Q: What surface does the binder cover on this target, the protein adenylyltransferase from Methanobacterium subterraneum?

Target: MKREIREQVEKFLEKQDAVVLSYLFGSVAQQRAGKLSDVDLAVYLDETLNSYEKFDLELGLLSDLGDIIGTDRVDLVVMNDAPISLNFEVINANHPLFIRDKDL

Starting binder, an 89-residue minibinder: RRFRRRIRIAARTLRRHARRVRDDDDDDDRDLIEKVEQLFEIANRGGDSEDDRRALLAMIQELLADPRFNRYPRLRELAERFYVIVQRQ

Computed backbone of the complex, before any changes:
């Protein structure tokens, strides 16, 4: 992902109060070669959101991220509800995009 | 046009959630995931007509009526939300 686009994504996520953490992680799918790239992103959302609020936010994030990145081939993992193995893959890729600096 | 994009995004999101619950050795899960894949294909290829919207709503209702969804209450909730999104278009 280009540096300018990454910076726009990071700034966009910072404005989303409900986004606590965000990561970029790789897809192992090789179908990207010479064609549109899939972009794999992960977010950890505010724990007070219910299932409907999380889904609505997921869809809004996907729409806006698609506009910023310039492709509809964006996959977003909501870490709050993802299997442990998928979250482990996200963390081990270790490409943070945004981490909200909150007092604990 | 943005509404059609939102429908495609919602269908892709439902498909991703369904794929995460799939057990490759369970034929019932395979059939359920195939129904979600067909829903995604129709949502992705459909036009803006009222007939296209009615076809999507009918497929989502058929999916929600499938008793195998009772094992996946979160996936069922997402499908119900997708129905509302399509209905409002």

A: Its first and fifth helices cover a target helix bearing Phe55, Leu59 and Leu62, and a neighboring strand. Acidic residues, including Asp67, Asp72 and Asp75, border this hydrophobic patch. All structures and binding changes here come from computation, and none is confirmed by experiment.

Q: What do T13A, R74N and E77F do in the first round?

A: The modelled interface improves, and all three are kept. Binder Phe77 rests against target Ser51 and Tyr52, where glutamate hydrogen-bonded to Ser51. Ala13 only grazes the patch around target Phe55 that threonine pressed against, and Asn74 gives up arginine's salt bridge to target Asp81. Aromatic packing may outweigh those losses, but no substitution is isolated.

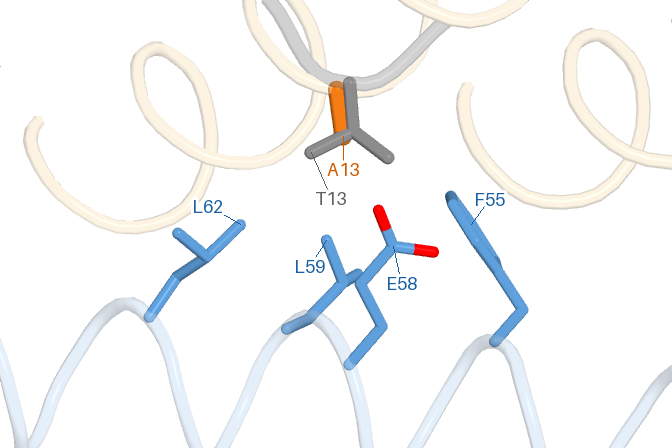
T13A beside target Phe55, Glu58, Leu59 and Leu62, with the old side chain gray, the new one orange and target residues blue. Each close-up shows one of several predicted models, with close polar atoms joined by dashes; the discussion ignores those that don't recur across predictions.

Q: And H17M?

A: Predicted affinity is far lower, with no reliable placement of the binder. Binder His17 hydrogen-bonded to target Glu58, a bond methionine cannot replace, which may explain the drop.

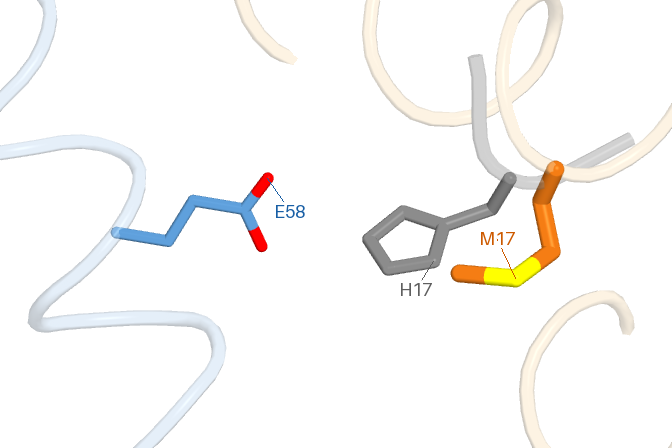
H17M overlaid on the earlier pose, near target Glu58.

Q: What about R5V, R12E, F77Y and R81Q?

A: They are predicted to impair binding severely, leaving the pose uncertain. Binder Arg5 paired with target Asp67 and Asp72, Arg12 with Asp38 and Asp75, and Arg81 with Asp56, while Phe77 met Ser51 and Tyr52. Stripping positive charge from beside an acidic surface is a plausible cause.

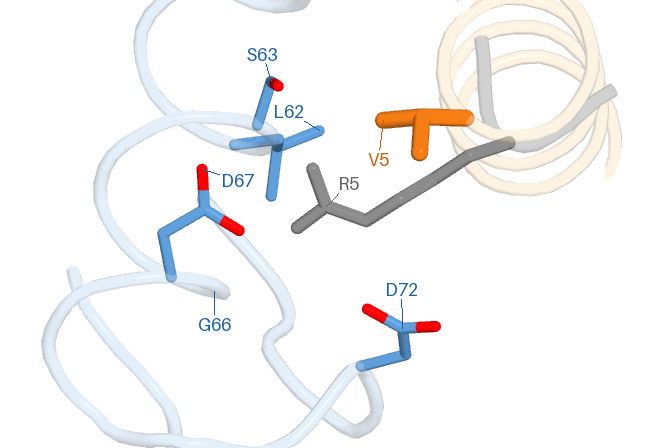
R5V overlaid on the earlier pose, near target Ser63, Asp67 and Asp72.

Q: How do I9L, R16E and R20Q fare?

A: This is expected to be a much weaker binder, without a dependable pose. Binder Ile9 lay against target Leu62 and Ser63, and Arg20 against Val77. Arg16 formed salt bridges with target Glu58 and Asp75, which a glutamate would probably repel.

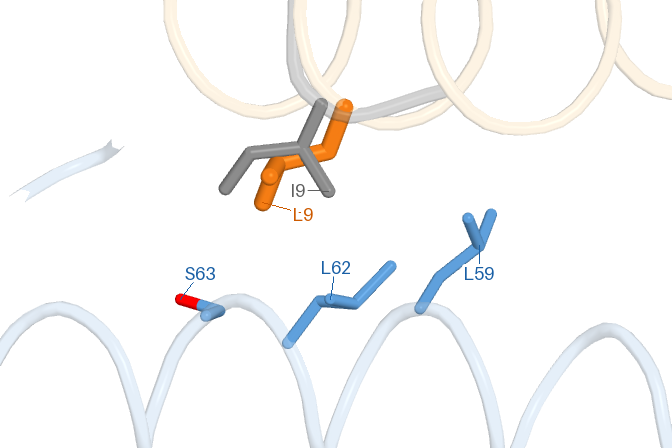
I9L overlaid on the earlier pose, near target Leu59, Leu62 and Ser63.

Q: And R20Q alone?

A: Predicted affinity is higher, so it is carried forward. Binder Gln20 settles against target Pro83 and Leu86 instead of Val77, and a shorter, neutral side chain may suit these nonpolar neighbors. The previous round's loss therefore probably involves I9L, R16E or both.

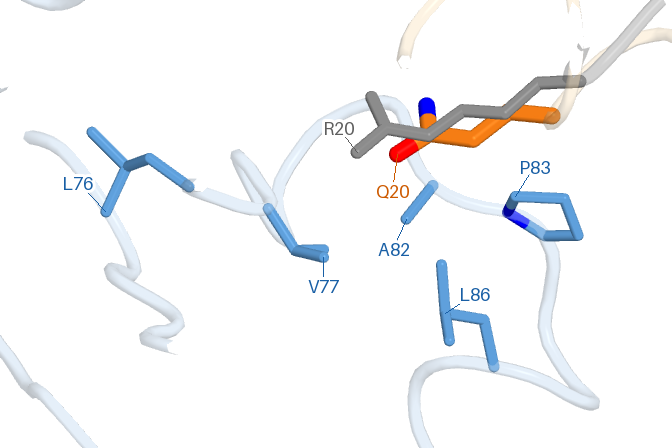
R20Q among target Val77, Pro83 and Leu86.

Q: What does R5K do?

A: It is predicted to weaken binding relative to the best design so far. Binder Lys5 keeps the salt bridge to target Asp67 but loses arginine's links to Ser63 and Asp72. Arginine's broad, branched tip can engage more partners, which may matter in this design.

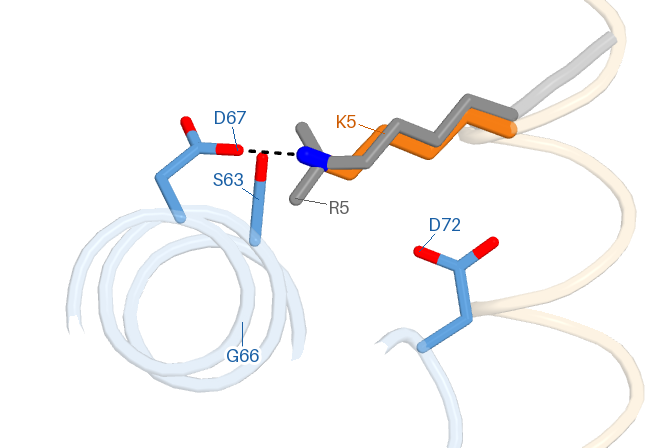
R5K near target Ser63, Asp67 and Asp72.

Q: What follows from I9D, A10I, L78I and R81F?

A: The modelled interface deteriorates sharply, and no trustworthy pose emerges. Binder Ile9 touched target Leu62 and Ser63, Ala10 touched Leu59, and Leu78 and Arg81 met Phe55. Burying aspartate beside a leucine could be costly, though any of the four may contribute.

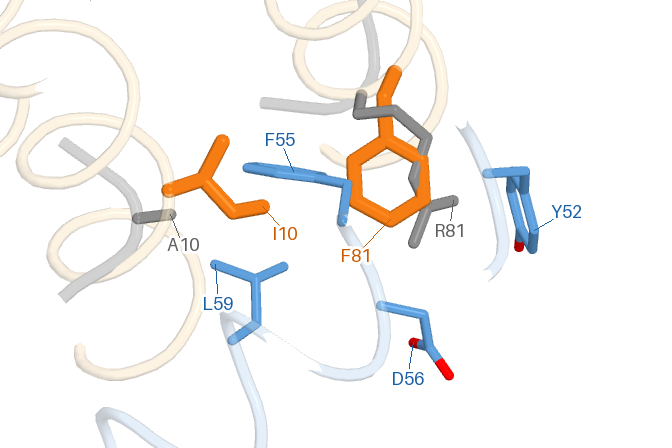
R81F and A10I overlaid on the earlier pose, near target Tyr52, Phe55 and Leu59.

Q: And A13M?

A: This is predicted to strengthen binding and joins the best design so far. Binder Met13 reaches target Phe55, Glu58, Leu59 and Leu62, which alanine only skimmed. Binder Arg6 and Ile9 gain contact with target Leu59 as Ala10 loses it, and binder Ile85 meets Phe55. Fuller hydrophobic packing is the likely benefit.

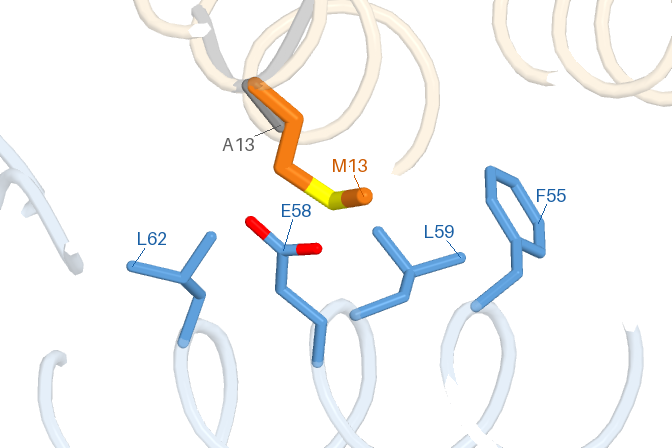
A13M against target Phe55, Glu58, Leu59 and Leu62.

Q: How does R81L fare?

A: Predicted affinity is much lower. Binder Arg81 lay along target Tyr52 and Phe55, whereas leucine scarcely reaches them, and binder Met13 and Ile85 also lose Phe55. Length seems to matter more here than hydrophobicity alone.

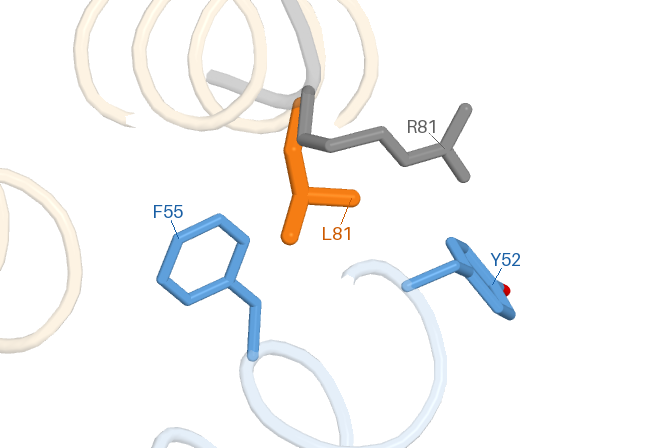
R81L beside target Tyr52 and Phe55.

Q: What about F77Q?

A: The result is expected to be a far weaker binder. Its Gln77 hydrogen-bonds to target Ser51 but gives up the ring's packing against Ser51 and Tyr52. That suggests nonpolar contact is worth more here than a surface hydrogen bond.

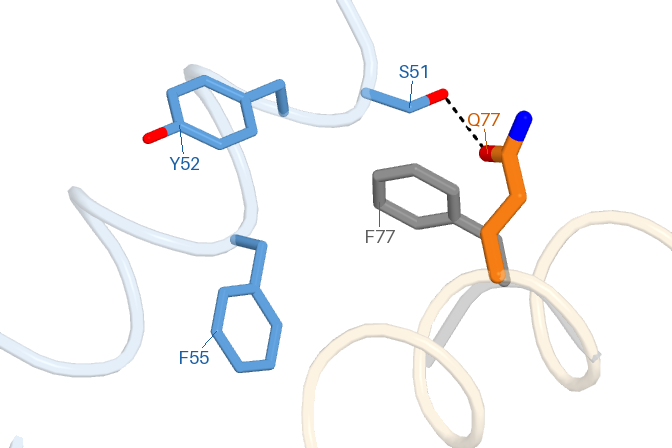
F77Q near target Ser51, Tyr52 and Phe55.

Q: And I9A, N74S and F77I together?

A: They are predicted to weaken binding greatly. Binder Ala9 retains target Leu62 but loses Leu59 and Ser63, Ile77 trades Ser51 and Tyr52 for Phe55, and Ser74 loses a faint contact with Asp81. Smaller side chains probably cover the surface less well, but their effects cannot be separated.

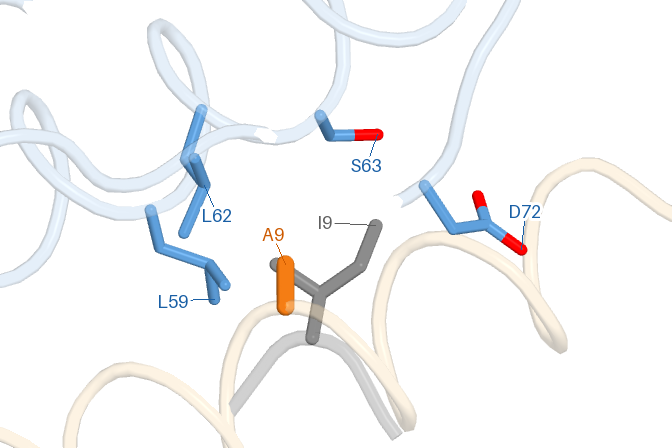
I9A near target Leu59, Leu62 and Ser63.

Q: What does R12E do by itself?

A: The modelled interface deteriorates badly. Binder Arg12 formed salt bridges with target Asp38 and Asp75 and a hydrogen bond to the Val74 backbone. Glutamate loses these and puts negative charge beside Asp75, so repulsion probably adds to the loss.

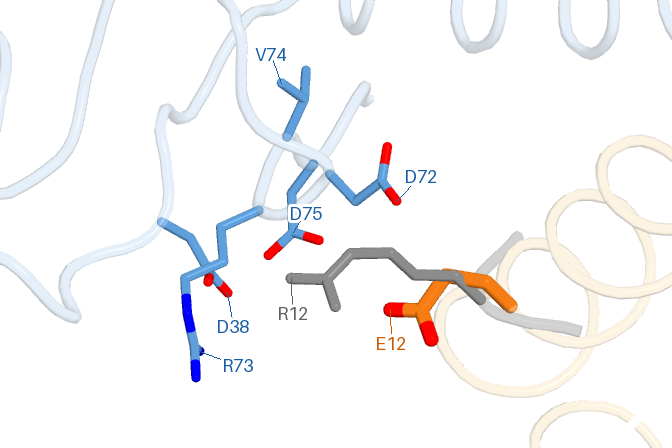
R12E near target Asp38, Val74 and Asp75.

Q: What about Q20N, D23Y, D24E and L78A?

A: Predicted affinity is higher, and all four are retained. The binder's two aspartates had no consistent target contact. Tyr23 now lies against target Pro83, Ser85 and Leu86 and hydrogen-bonds to Glu89, while Glu24 touches Pro83 and hydrogen-bonds to Ser85. Binder Asn20 keeps Pro83 but loses Leu86, and Ala78 only brushes Phe55. The wider footprint plausibly explains the group's gain.

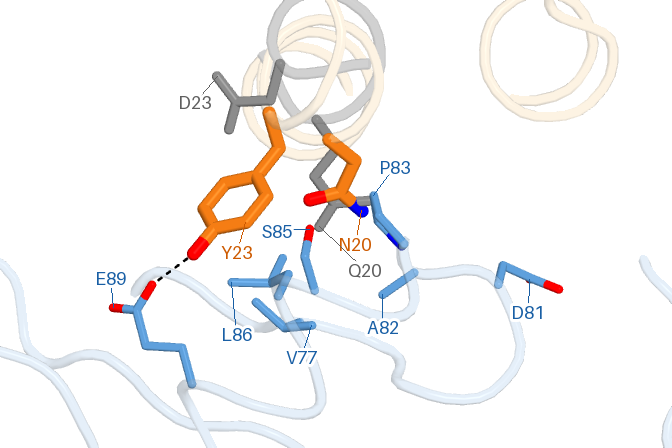
Q20N and D23Y near target Pro83, Ser85, Leu86 and Glu89.

Q: How does R5K fare in this background?

A: Predicted affinity is essentially unchanged, and it is not adopted. Binder Lys5 again keeps target Asp67 and loses Asp72, but now holds a hydrogen bond to Ser63, which may soften the cost.

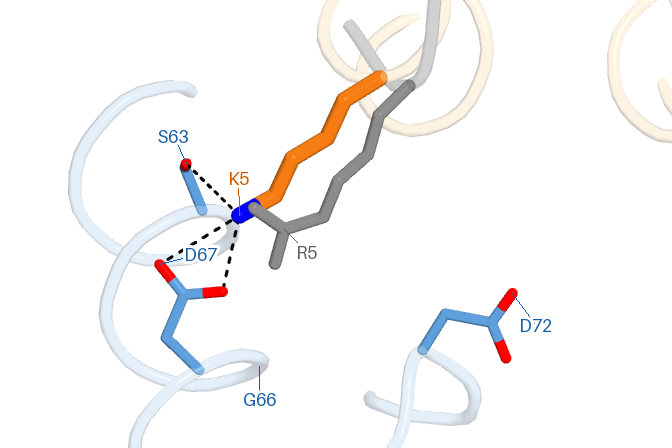
R5K beside target Ser63, Asp67 and Asp72.

Q: And I9T?

A: The modelled interface is about as good as before, so the best design so far stands. Binder Thr9 touches target Leu59, Leu62 and Ser63 just as isoleucine did, perhaps because both branch close to the backbone.

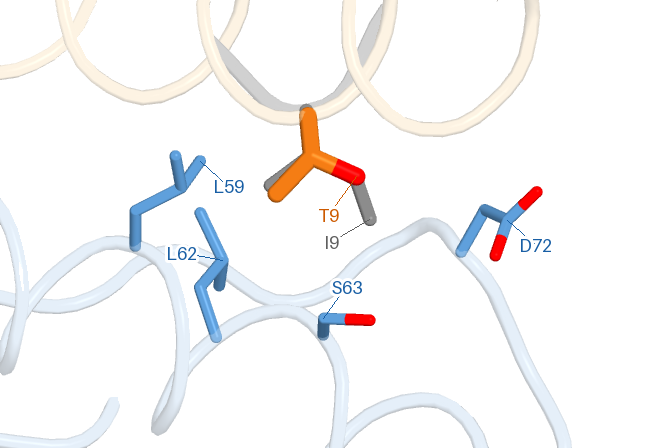
I9T against target Leu59, Leu62 and Ser63.

Q: What comes of R19T, F77G and R81M?

A: They are predicted to impair binding. Binder Gly77 has no ring to offer target Ser51 and Tyr52, and Thr19 loses a marginal contact with Asp75. Binder Met81 preserves contact with target Tyr52 and Phe55 and adds Leu59, so the missing ring is the likeliest cause.

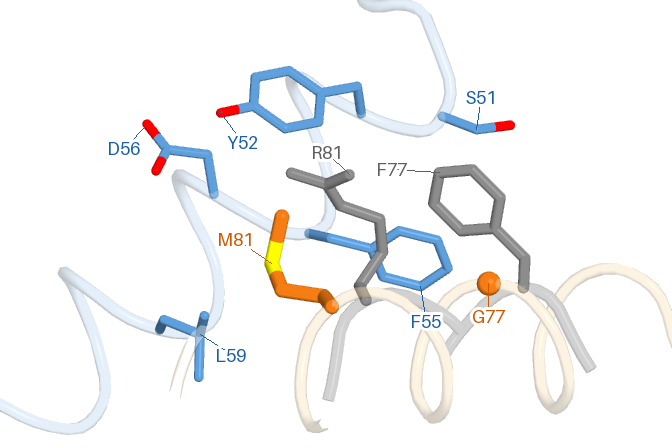
R81M and F77G near target Ser51, Tyr52, Phe55 and Leu59.

Q: And R5K, I9T and M13A combined?

A: This is expected to be a stronger binder, and all three are kept. Its Lys5 holds only target Asp67, Thr9 preserves isoleucine's contacts, and Ala13 withdraws from close packing around Phe55. Meanwhile binder Ala10, Arg12 and Asn20 gain target Leu59, Leu62 and Leu86, respectively. The helix may seat differently, but the contacts do not clearly explain the gain, since R5K and I9T were neutral singly in this background and methionine helped earlier.

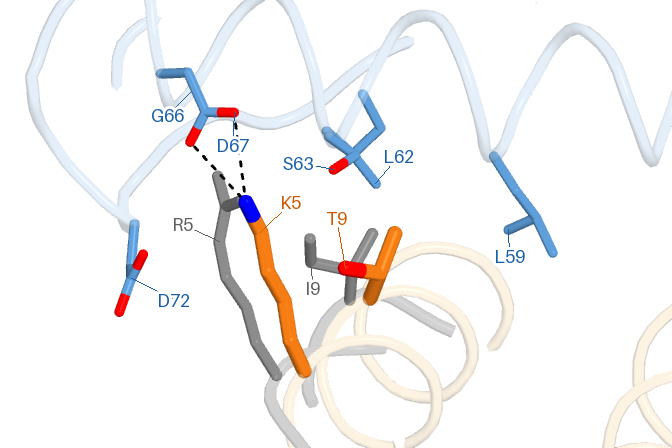
I9T and R5K near target Leu59, Leu62, Ser63 and Asp67.

Q: Which design is best overall?

A: The one from that round, with a confidently modelled interface and far higher predicted affinity than the start.

Final binder: RRFRKRIRTAARALRRHARNVRYEDDDDDRDLIEKVEQLFEIANRGGDSEDDRRALLAMIQELLADPRFNRYPNLRFAAERFYVIVQRQ

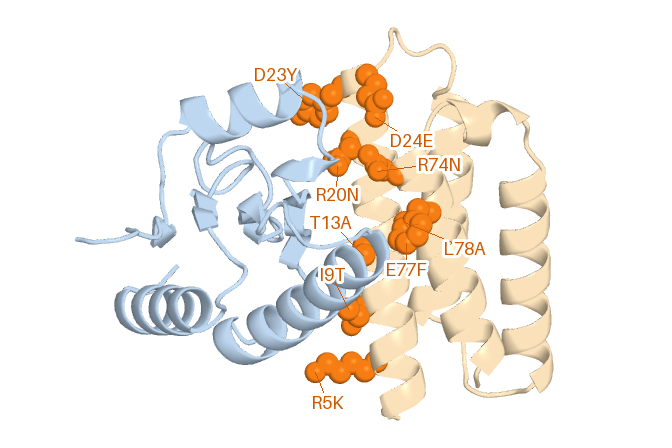
The final complex, with the target pale blue, the binder pale orange and side chains that differ from the start as orange spheres.

Q: What does this target want from a binder?

A: The predictions favor a hydrophobic center with charged and polar edges. Binder Phe77 and a long side chain at 81, best supported as arginine, cover target Tyr52 and Phe55. Isoleucine or threonine at binder position 9, with Ala10, meets the patch around target Leu59, while position 13 takes alanine or methionine depending on its neighbors.

Around that center, they favor positive charge at binder positions 5, 12 and 16, toward the acidic border of target Asp67, Asp72 and Asp75, and binder His17 as a partner for target Glu58. Binder Tyr23 and Glu24, with a neutral amide at 20, extend the interface over target Pro83 to Glu89, although the gain from 23 and 24 appears only within a group.

The clearest things to avoid, as predicted from single substitutions, are glutamate at binder position 12, methionine at 17, glutamine at 77 and leucine at 81. Acidic residues at 9 and 16 are also suspect, on evidence from combinations alone.